An asparagine stands near the end of a helix at this site, offering both its side-chain amide and its backbone beside a stretch of nonpolar surface. It belongs to the target, an EthD domain-containing protein from Massarineae. Nothing here comes from a binding experiment: structures and outcomes are all computed.

Target sequence: MVQALICLFSKRDDISFREFRDAMENRFVPLLEKLTGPLFPLTYTRRYIAQDGNDRERHRSGPLGLPSLVVGEADSITWDALVESTFEDDLHLQQFMAFINESEAAEELMECETSFSDSSKLRIIVMENNVSVNKTRGLKTWA

Starting binder, 63 residues: DSKKILIFQLRQLIVIAYVTGDIELAKELLEIIEELKDTDDEEIKKELEELKEVVEELIKKIQ

Predicted starting complex, target first:
């Protein structure tokens, strides 16, 4: 059975969104891959809230729906990146979490994470099994 | 900061307790959180109080 975690990361106030994304993609993810090796998640998907040019600060501070938030209250979104980790089974998830909890790994990961993310705003959400409806290639091939 | 590292580690262990339903681990985490709250760092106290609430709710759900 596949387990999934959603982690919602918030950038530090003193850096730009580009610096946040660069740190996640170029420092944190490679570090996680290096440390965990074969225990790395089956998938590790990052989704960043869309940037509308140079208007990130207006989005964050604006009372109205900014370009990156099409519907809803402007202050209802307080995070900057959604990261989904999926695992082969509960054991894979437990082994991954136990490994990154070891002192040396935990220290490296925490130091990297806090260099670009506000850890006090971190949200970790356990997700149930994935369900989806997909448009299949068969629809196009027989048309 | 050794207390920041412990908070990072507590989050991982809470996830493990949650997915396995391990009530004994959850109870141990609660004890650890209570011991760590004796600190003069207000940010750390706030983070630990939030984790305490999560663990208490987890224990109620498992029981």
């Amino acid at each position: 059975m596949v387990q999934a975690l959603i982690c919602l990361f918030s950038k530090r106030d003193d850096i730009s969104f580009r610096e946040f994304r660069d740190a996640m993609e170029n420092r944190f993810v490679p570090l996680l891959e290096k440390l965990t090796g074969p225990l790395f998640p089956l998938t590790y998907t990052r989704r960043y809230i869309a940037q509308d040019g140079n208007d990130r600060e207006r989005h964050r501070s604006g009372p109205l729906g900014l370009p990156s938030l099409v519907v809803g209250e402007a202050d209802s979104i307080t995070w900057d990146a959604l990261v989904e980790s999926t695992f082969e089974d509960d054991l894979h998830l437990q082994q991954f979490m136990a490994f990154i909890n070891e002192s040396e790994a935990a220290e490296e990961l925490m130091e990297c994470e806090t260099s670009f993310s506000d850890s006090s705003k971190l949200r970790i959400i356990v997700m149930e099994n994935n369900v989806s409806v997909n448009k299949t290639r068969g629809l196009k091939t027989w048309a | 900061d050794s207390k920041k590292i412990l908070i990072f580690q507590l989050r991982q262990l809470i996830v493990i307790a949650y997915v396995t339903g391990d009530i004994e681990l959850a109870k141990e985490l609660l004890e650890i959180i209570e011991e760590l709250k004796d600190t003069d760092d207000e940010e750390i106290k706030k983070e630990l109080e939030e984790l305490k609430e999560v663990v208490e709710e987890l224990i109620k759900k498992i029981q």

That asparagine is target Asn101. The minibinder meets the site mainly through its first helix, with some help from its third. Each mutant is built on and compared with the parent, the best design so far. Changes are always in the binder, and the contact partners named are always the target's.

## Mutant 1

K4I/F8K/E43A replaces Phe8, which rests on target Ala106, Leu109 and Met110, plus Lys4 and Glu43, which graze Met110 and Ser120 respectively. Predicted binding deteriorates sharply, so the parent stays. The mutant has no reliable pose to inspect, but putting a charge on Phe8's greasy patch is a plausible cause.

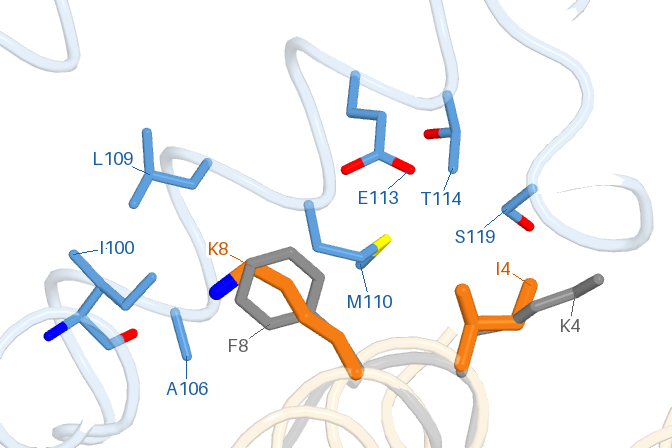
F8K and K4I, overlaid on the parent's pose near target Ala106, Leu109 and Met110, with old side chains gray, new ones orange and target residues blue. In every panel, a dashed line is a polar contact in that particular model; the description keeps to bonds found in a majority of the models.

## Mutant 2

Q12N/V54A shortens Gln12, which lies against target Met97, Ile100 and Asn101, and Val54, which has no lasting contact. This mutant is predicted to bind more favorably and becomes the parent. Asn12 keeps all three partners and adds a hydrogen bond to Asn101, although binder Leu13 loses its packing there. The shorter amide probably lines up better.

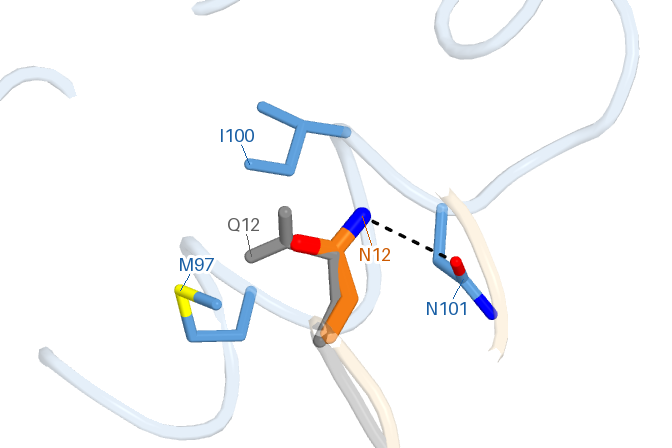
Q12N beside target Met97, Ile100 and Asn101.

## Mutant 3

In I5V/E43N/E47Q, the outgoing Ile5 touches target Glu107 and Met110, Glu43 sits near Asp118, and Glu47 leans on Ser120. The mutant gains predicted affinity and is carried forward. Val5 also reaches Ala106, while Gln47 holds Ser120 and Asn43 brushes it. Removing acids near Asp118 may relieve repulsion, though the snugger valine could matter too.

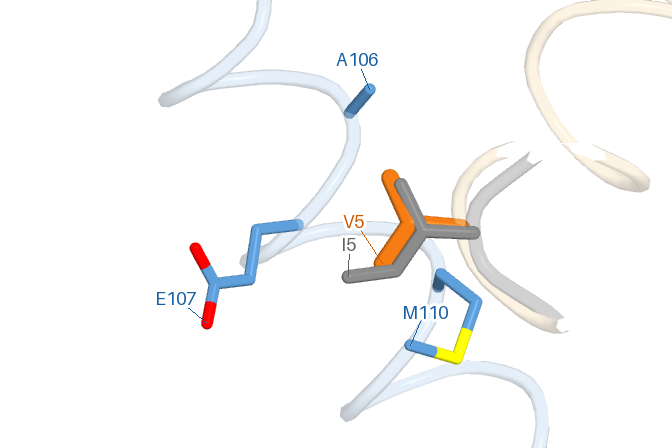
I5V with target Ala106, Glu107 and Met110.

## Mutant 4

E50N/E56K alters Glu50, salt-bridged to target Arg123, and Glu56, which has no steady partner. The modelled grip tightens, giving a new parent. Asn50 hydrogen-bonds to the Ser120 backbone, binder Asn43 now bonds to Asp118 and Ser120, and binder Arg11 gains packing on Ile124. Together these apparently outweigh the lost bridge.

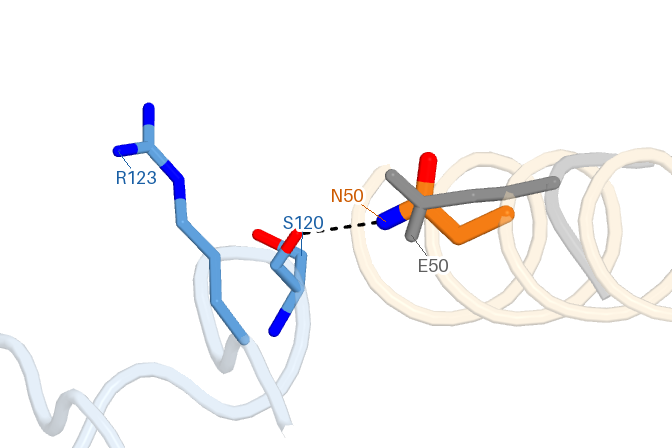
E50N near target Ser120 and Arg123.

## Mutant 5

R11M/L13Q changes Arg11, which pairs with target Glu113 and lies across Leu122 and Ile124, and Leu13, which skims Asn101. The pair greatly weakens predicted affinity and is dropped. Met11 retains only Ile124, Gln13 still just skims Asn101, and binder Asn43 loses its hydrogen bonds. Arginine likely suits this spot by combining a long nonpolar stem with a charged tip.

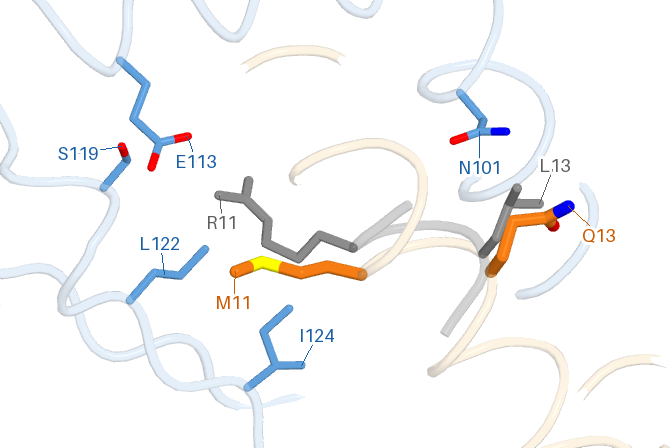
R11M and L13Q with target Asn101, Glu113, Leu122 and Ile124.

## Mutant 6

K4I/F8R/R11Y takes Lys4 off target Met110, Phe8 off its nonpolar patch and Arg11 off Glu113. Computed binding deteriorates badly, and the parent stands. Tyr11 still covers Leu122 and Ile124, and Arg8 takes over the Glu113 bridge but gives up Ala106 and Leu109. Ile4 makes little contact, and Asn43's bonds go. Relocating the charge seemingly cannot make up for these losses.

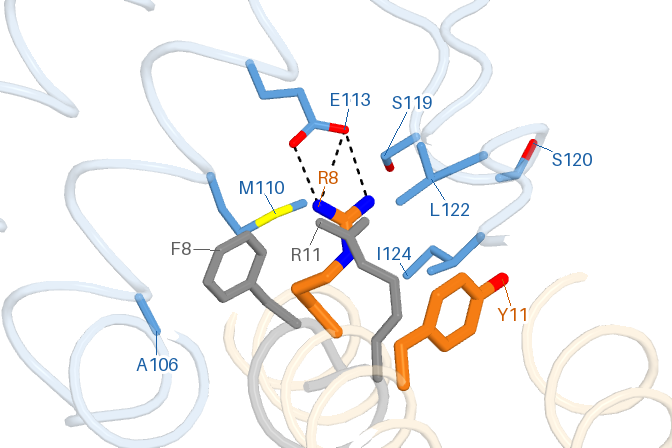
F8R and R11Y among target Ala106, Met110, Glu113, Leu122 and Ile124.

## Mutant 7

Of the residues replaced in K3L/K4P/L10W/I32K, only Lys4 steadily touches the target, at Met110. The modelled complex is more favorable than the parent's, so all four changes are kept. Pro4 stays on Met110 and binder Asp1 gains a hydrogen bond to Ser103, while binder Val19 loses some packing. The contacts explain little; perhaps proline steadies the start of the helix.

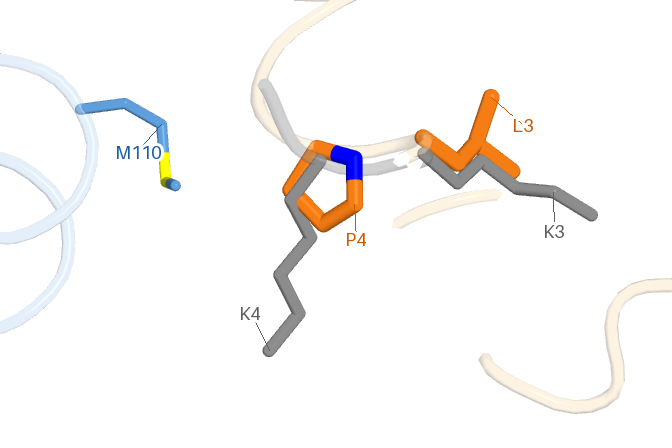
K4P and K3L, shown with target Met110.

## Mutant 8

F8W/Q47E enlarges Phe8, on target Ala106, Leu109 and Met110, and charges Gln47, on Ser119 and Ser120. The mutant loses much of its predicted affinity and is discarded. Yet Trp8 adds Ile100 and a hydrogen bond to Glu113, and Glu47 bonds to Ser119. Meanwhile binder Asn12 slips off Ile100 and Asn43 loses both bonds, suggesting that the bulk or the charge disturbs neighboring contacts.

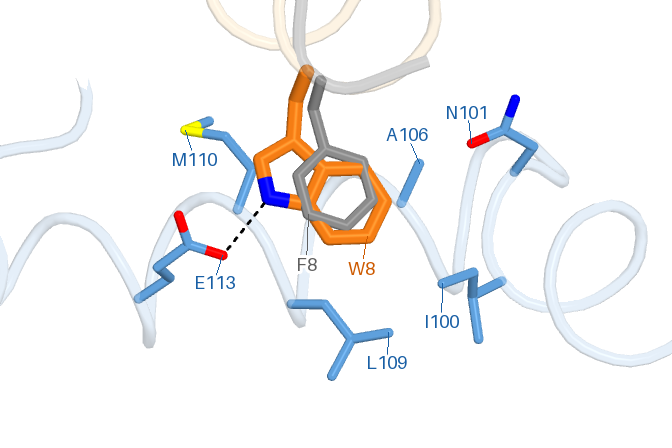
F8W against target Ile100, Ala106, Leu109, Met110 and Glu113.

## Mutant 9

L13S/L36A/K46A trims Leu13, grazing target Asn101, Leu36, in a loop without steady contact, and Lys46, resting on Ser120. The computed hold is tightened, and this becomes the parent. Ser13 hydrogen-bonds to Asn101, while Ala46 almost lets go of Ser120. A small hydroxyl is plausibly a better partner for that amide than leucine is.

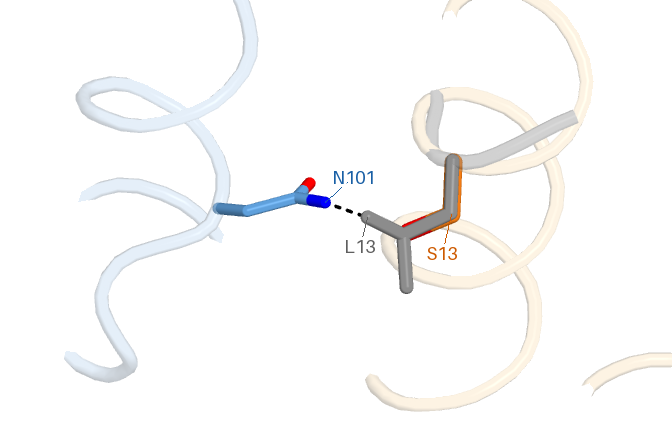
L13S next to target Asn101.

## Mutant 10

V5T/R11K/S13Q/I16S involves Val5 on target Ala106 and Glu107, Arg11 at Glu113, Ser13 bonded to Asn101, and Ile16 on Gln94 and Met97. The set weakens predicted affinity and is not kept. Thr5 preserves its contacts, but Lys11 holds only Leu122, Gln13 loses the hydrogen bond, and Ser16 trades packing for a bond to Gln94. Positive charge alone seems insufficient at position 11, though the blame may be shared.

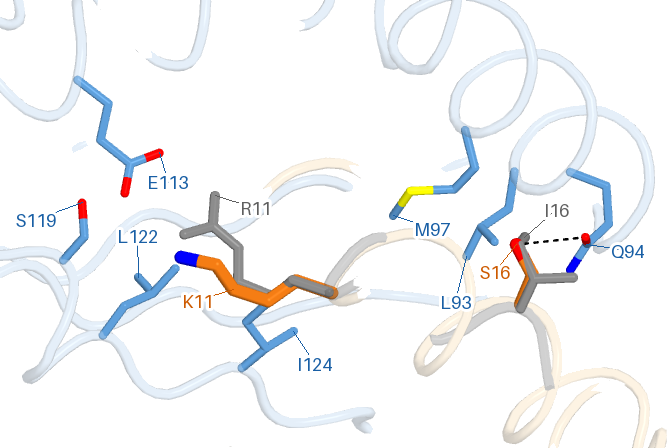
R11K and I16S with target Gln94, Met97, Glu113, Leu122 and Ile124.

## Mutant 11

Q9H/Y18D replaces Gln9, which hydrogen-bonds to target Asn101 and touches Ala106, and Tyr18, which covers Val126. Modelled binding deteriorates, leaving the parent in place. His9 reproduces glutamine's contacts, whereas Asp18 hardly reaches Val126, making the lost ring the likelier cause. Binder Asp1, Val5 and Ile16 also shed contacts.

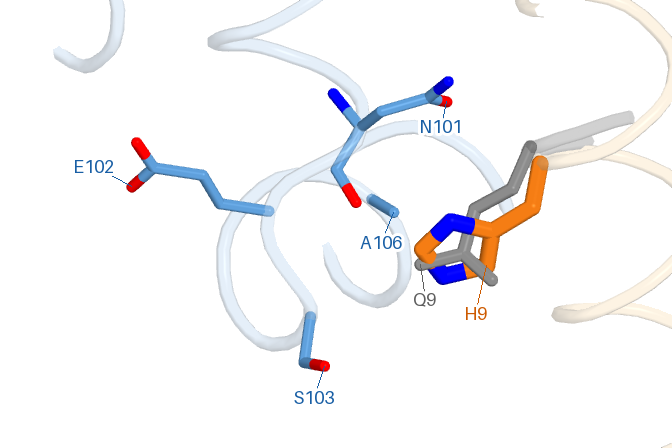
Q9H near target Asn101, Ser103 and Ala106.

## Mutant 12

Q9F/N12A changes Gln9 and Asn12, both hydrogen-bonded to target Asn101. The mutant is predicted to bind far less favorably than the parent and is set aside. Phe9 keeps its own backbone bond but loses the bond to Asn101's backbone and the Ala106 contact. Ala12 merely brushes Met97 and Asn101. Stripping polar partners from Asn101 is the probable cost.

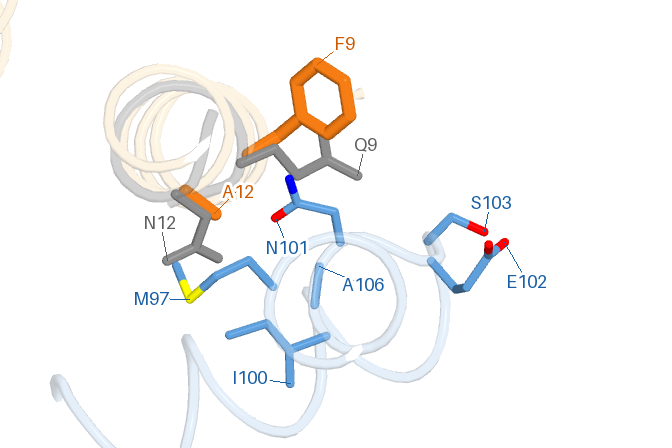
Q9F and N12A around target Met97, Ile100, Asn101 and Ala106.

## Mutant 13

D1E/F8P/N43G replaces Asp1, bonded to target Ser103, Phe8 on its patch, and Asn43, bonded to Asp118 and Ser120. Predicted affinity falls steeply, so the parent remains. Glu1 keeps its bond, but Pro8 reaches only Met110 and Gly43 loses both bonds. Proline and glycine may also unsettle their helices.

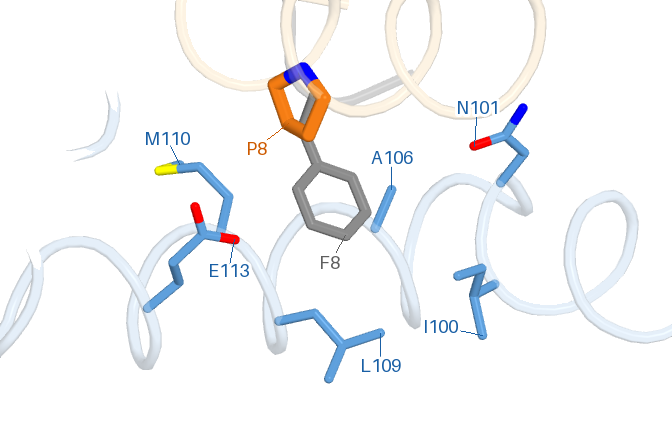
F8P facing target Ala106, Leu109 and Met110.

## Mutant 14

D1N/V15I alters Asp1, at target Ser103, and Val15, nestled among target Leu5, Met97 and Ile124. The modelled grip stays about as it was, and the parent is retained. Both new residues keep the same partners, suggesting that the Ser103 bond needs no charge and that the pocket tolerates an extra methyl.

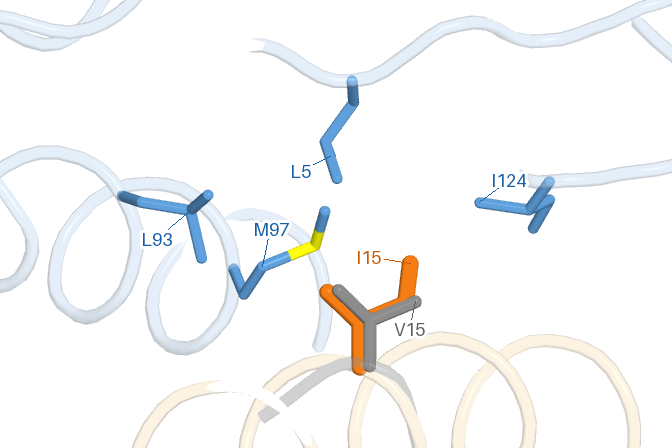
V15I among target Leu5, Met97 and Ile124.

## Mutant 15

V5I/T20V/N43D changes Val5 on target Ala106 and Glu107, Thr20 on Gln94, and Asn43 at Asp118 and Ser120. It weakens computed affinity and goes no further. Ile5 exchanges Ala106 for Met110, and Val20 still touches Gln94. Asp43 keeps the Ser120 bond but puts an acid beside Asp118, a likely repulsion that echoes mutant 3.

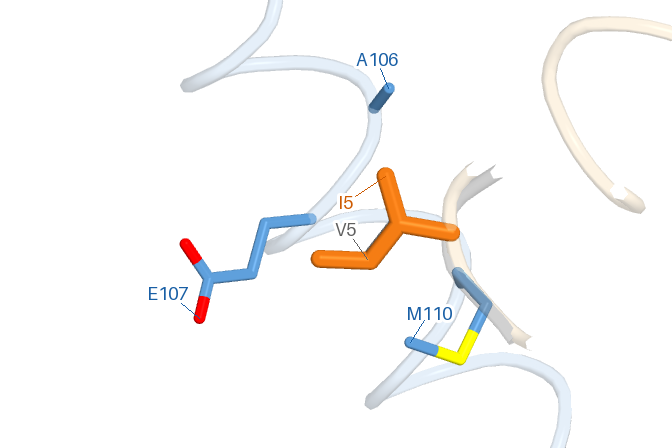
V5I with target Ala106, Glu107 and Met110.

## Mutant 16

V15I/Y18V/Q47Y replaces Val15 in its pocket, Tyr18 on target Val126, and Gln47 on Ser119 and Ser120. Predicted binding deteriorates markedly, and the parent stays. Val18 scarcely reaches Val126, and although Tyr47 bonds to the Ser119 backbone, binder Asn43 loses both bonds. Since Ile15 keeps its contacts and appears tolerated in mutant 14, suspicion falls on the other two.

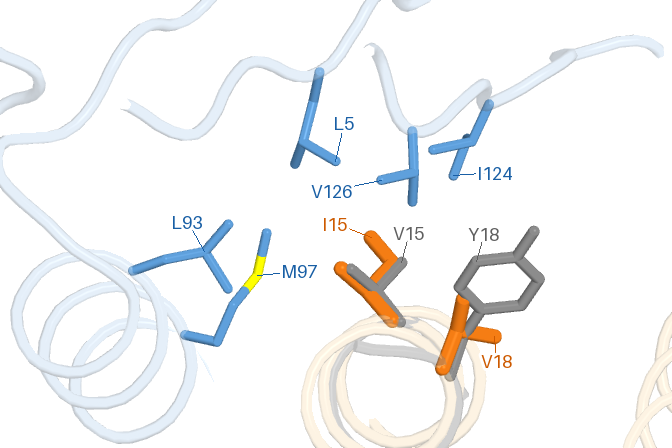
V15I and Y18V with target Leu5, Met97, Ile124 and Val126.

## The best design

Mutant 9, which carries the changes of mutants 2, 3, 4 and 7 as well, is best overall. It is predicted to bind far better than the start, with a confidently modelled interface.

Final sequence: DSLPVLIFQWRNSIVIAYVTGDIELAKELLEKIEEAKDTDDENIKAQLENLKEAVKELIKKIQ

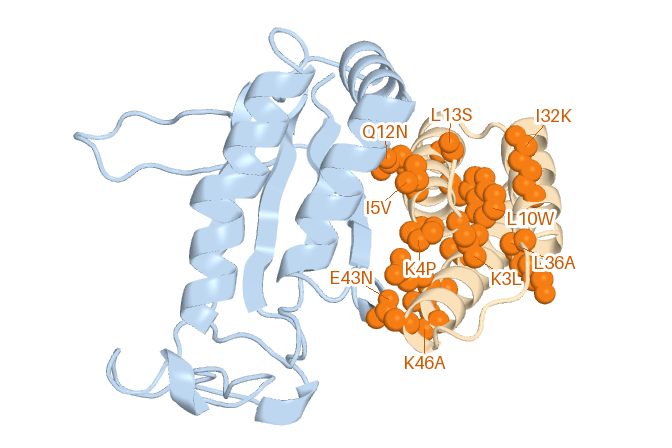
The final complex, with the target pale blue, the binder pale orange and side chains that differ from the start as orange spheres.

## What this target wants

Every mutant bundles changes, so single-position preferences are inferences. On the binder's first helix, the predictions favor Phe8 against target Ala106, Leu109 and Met110, with a compact Val5 nearby, and Arg11 reaching Glu113 while lying on Leu122 and Ile124. Target Asn101 is best served by hydrogen-bonding partners: Gln9, Asn12 and Ser13. Farther along, the predictions favor branched nonpolar residues at binder positions 15 and 16 against target Met97, and a large side chain like Tyr18 over Val126. On the third helix, neutral amides at 43, 47 and 50 suit the target's Asp118 to Ser120 stretch.

The predictions argue against charge, proline or extra bulk at binder position 8, replacing Arg11, shrinking Tyr18, and placing acids near target Asp118. An added contact is also no guarantee of a predicted gain when its neighbors lose theirs.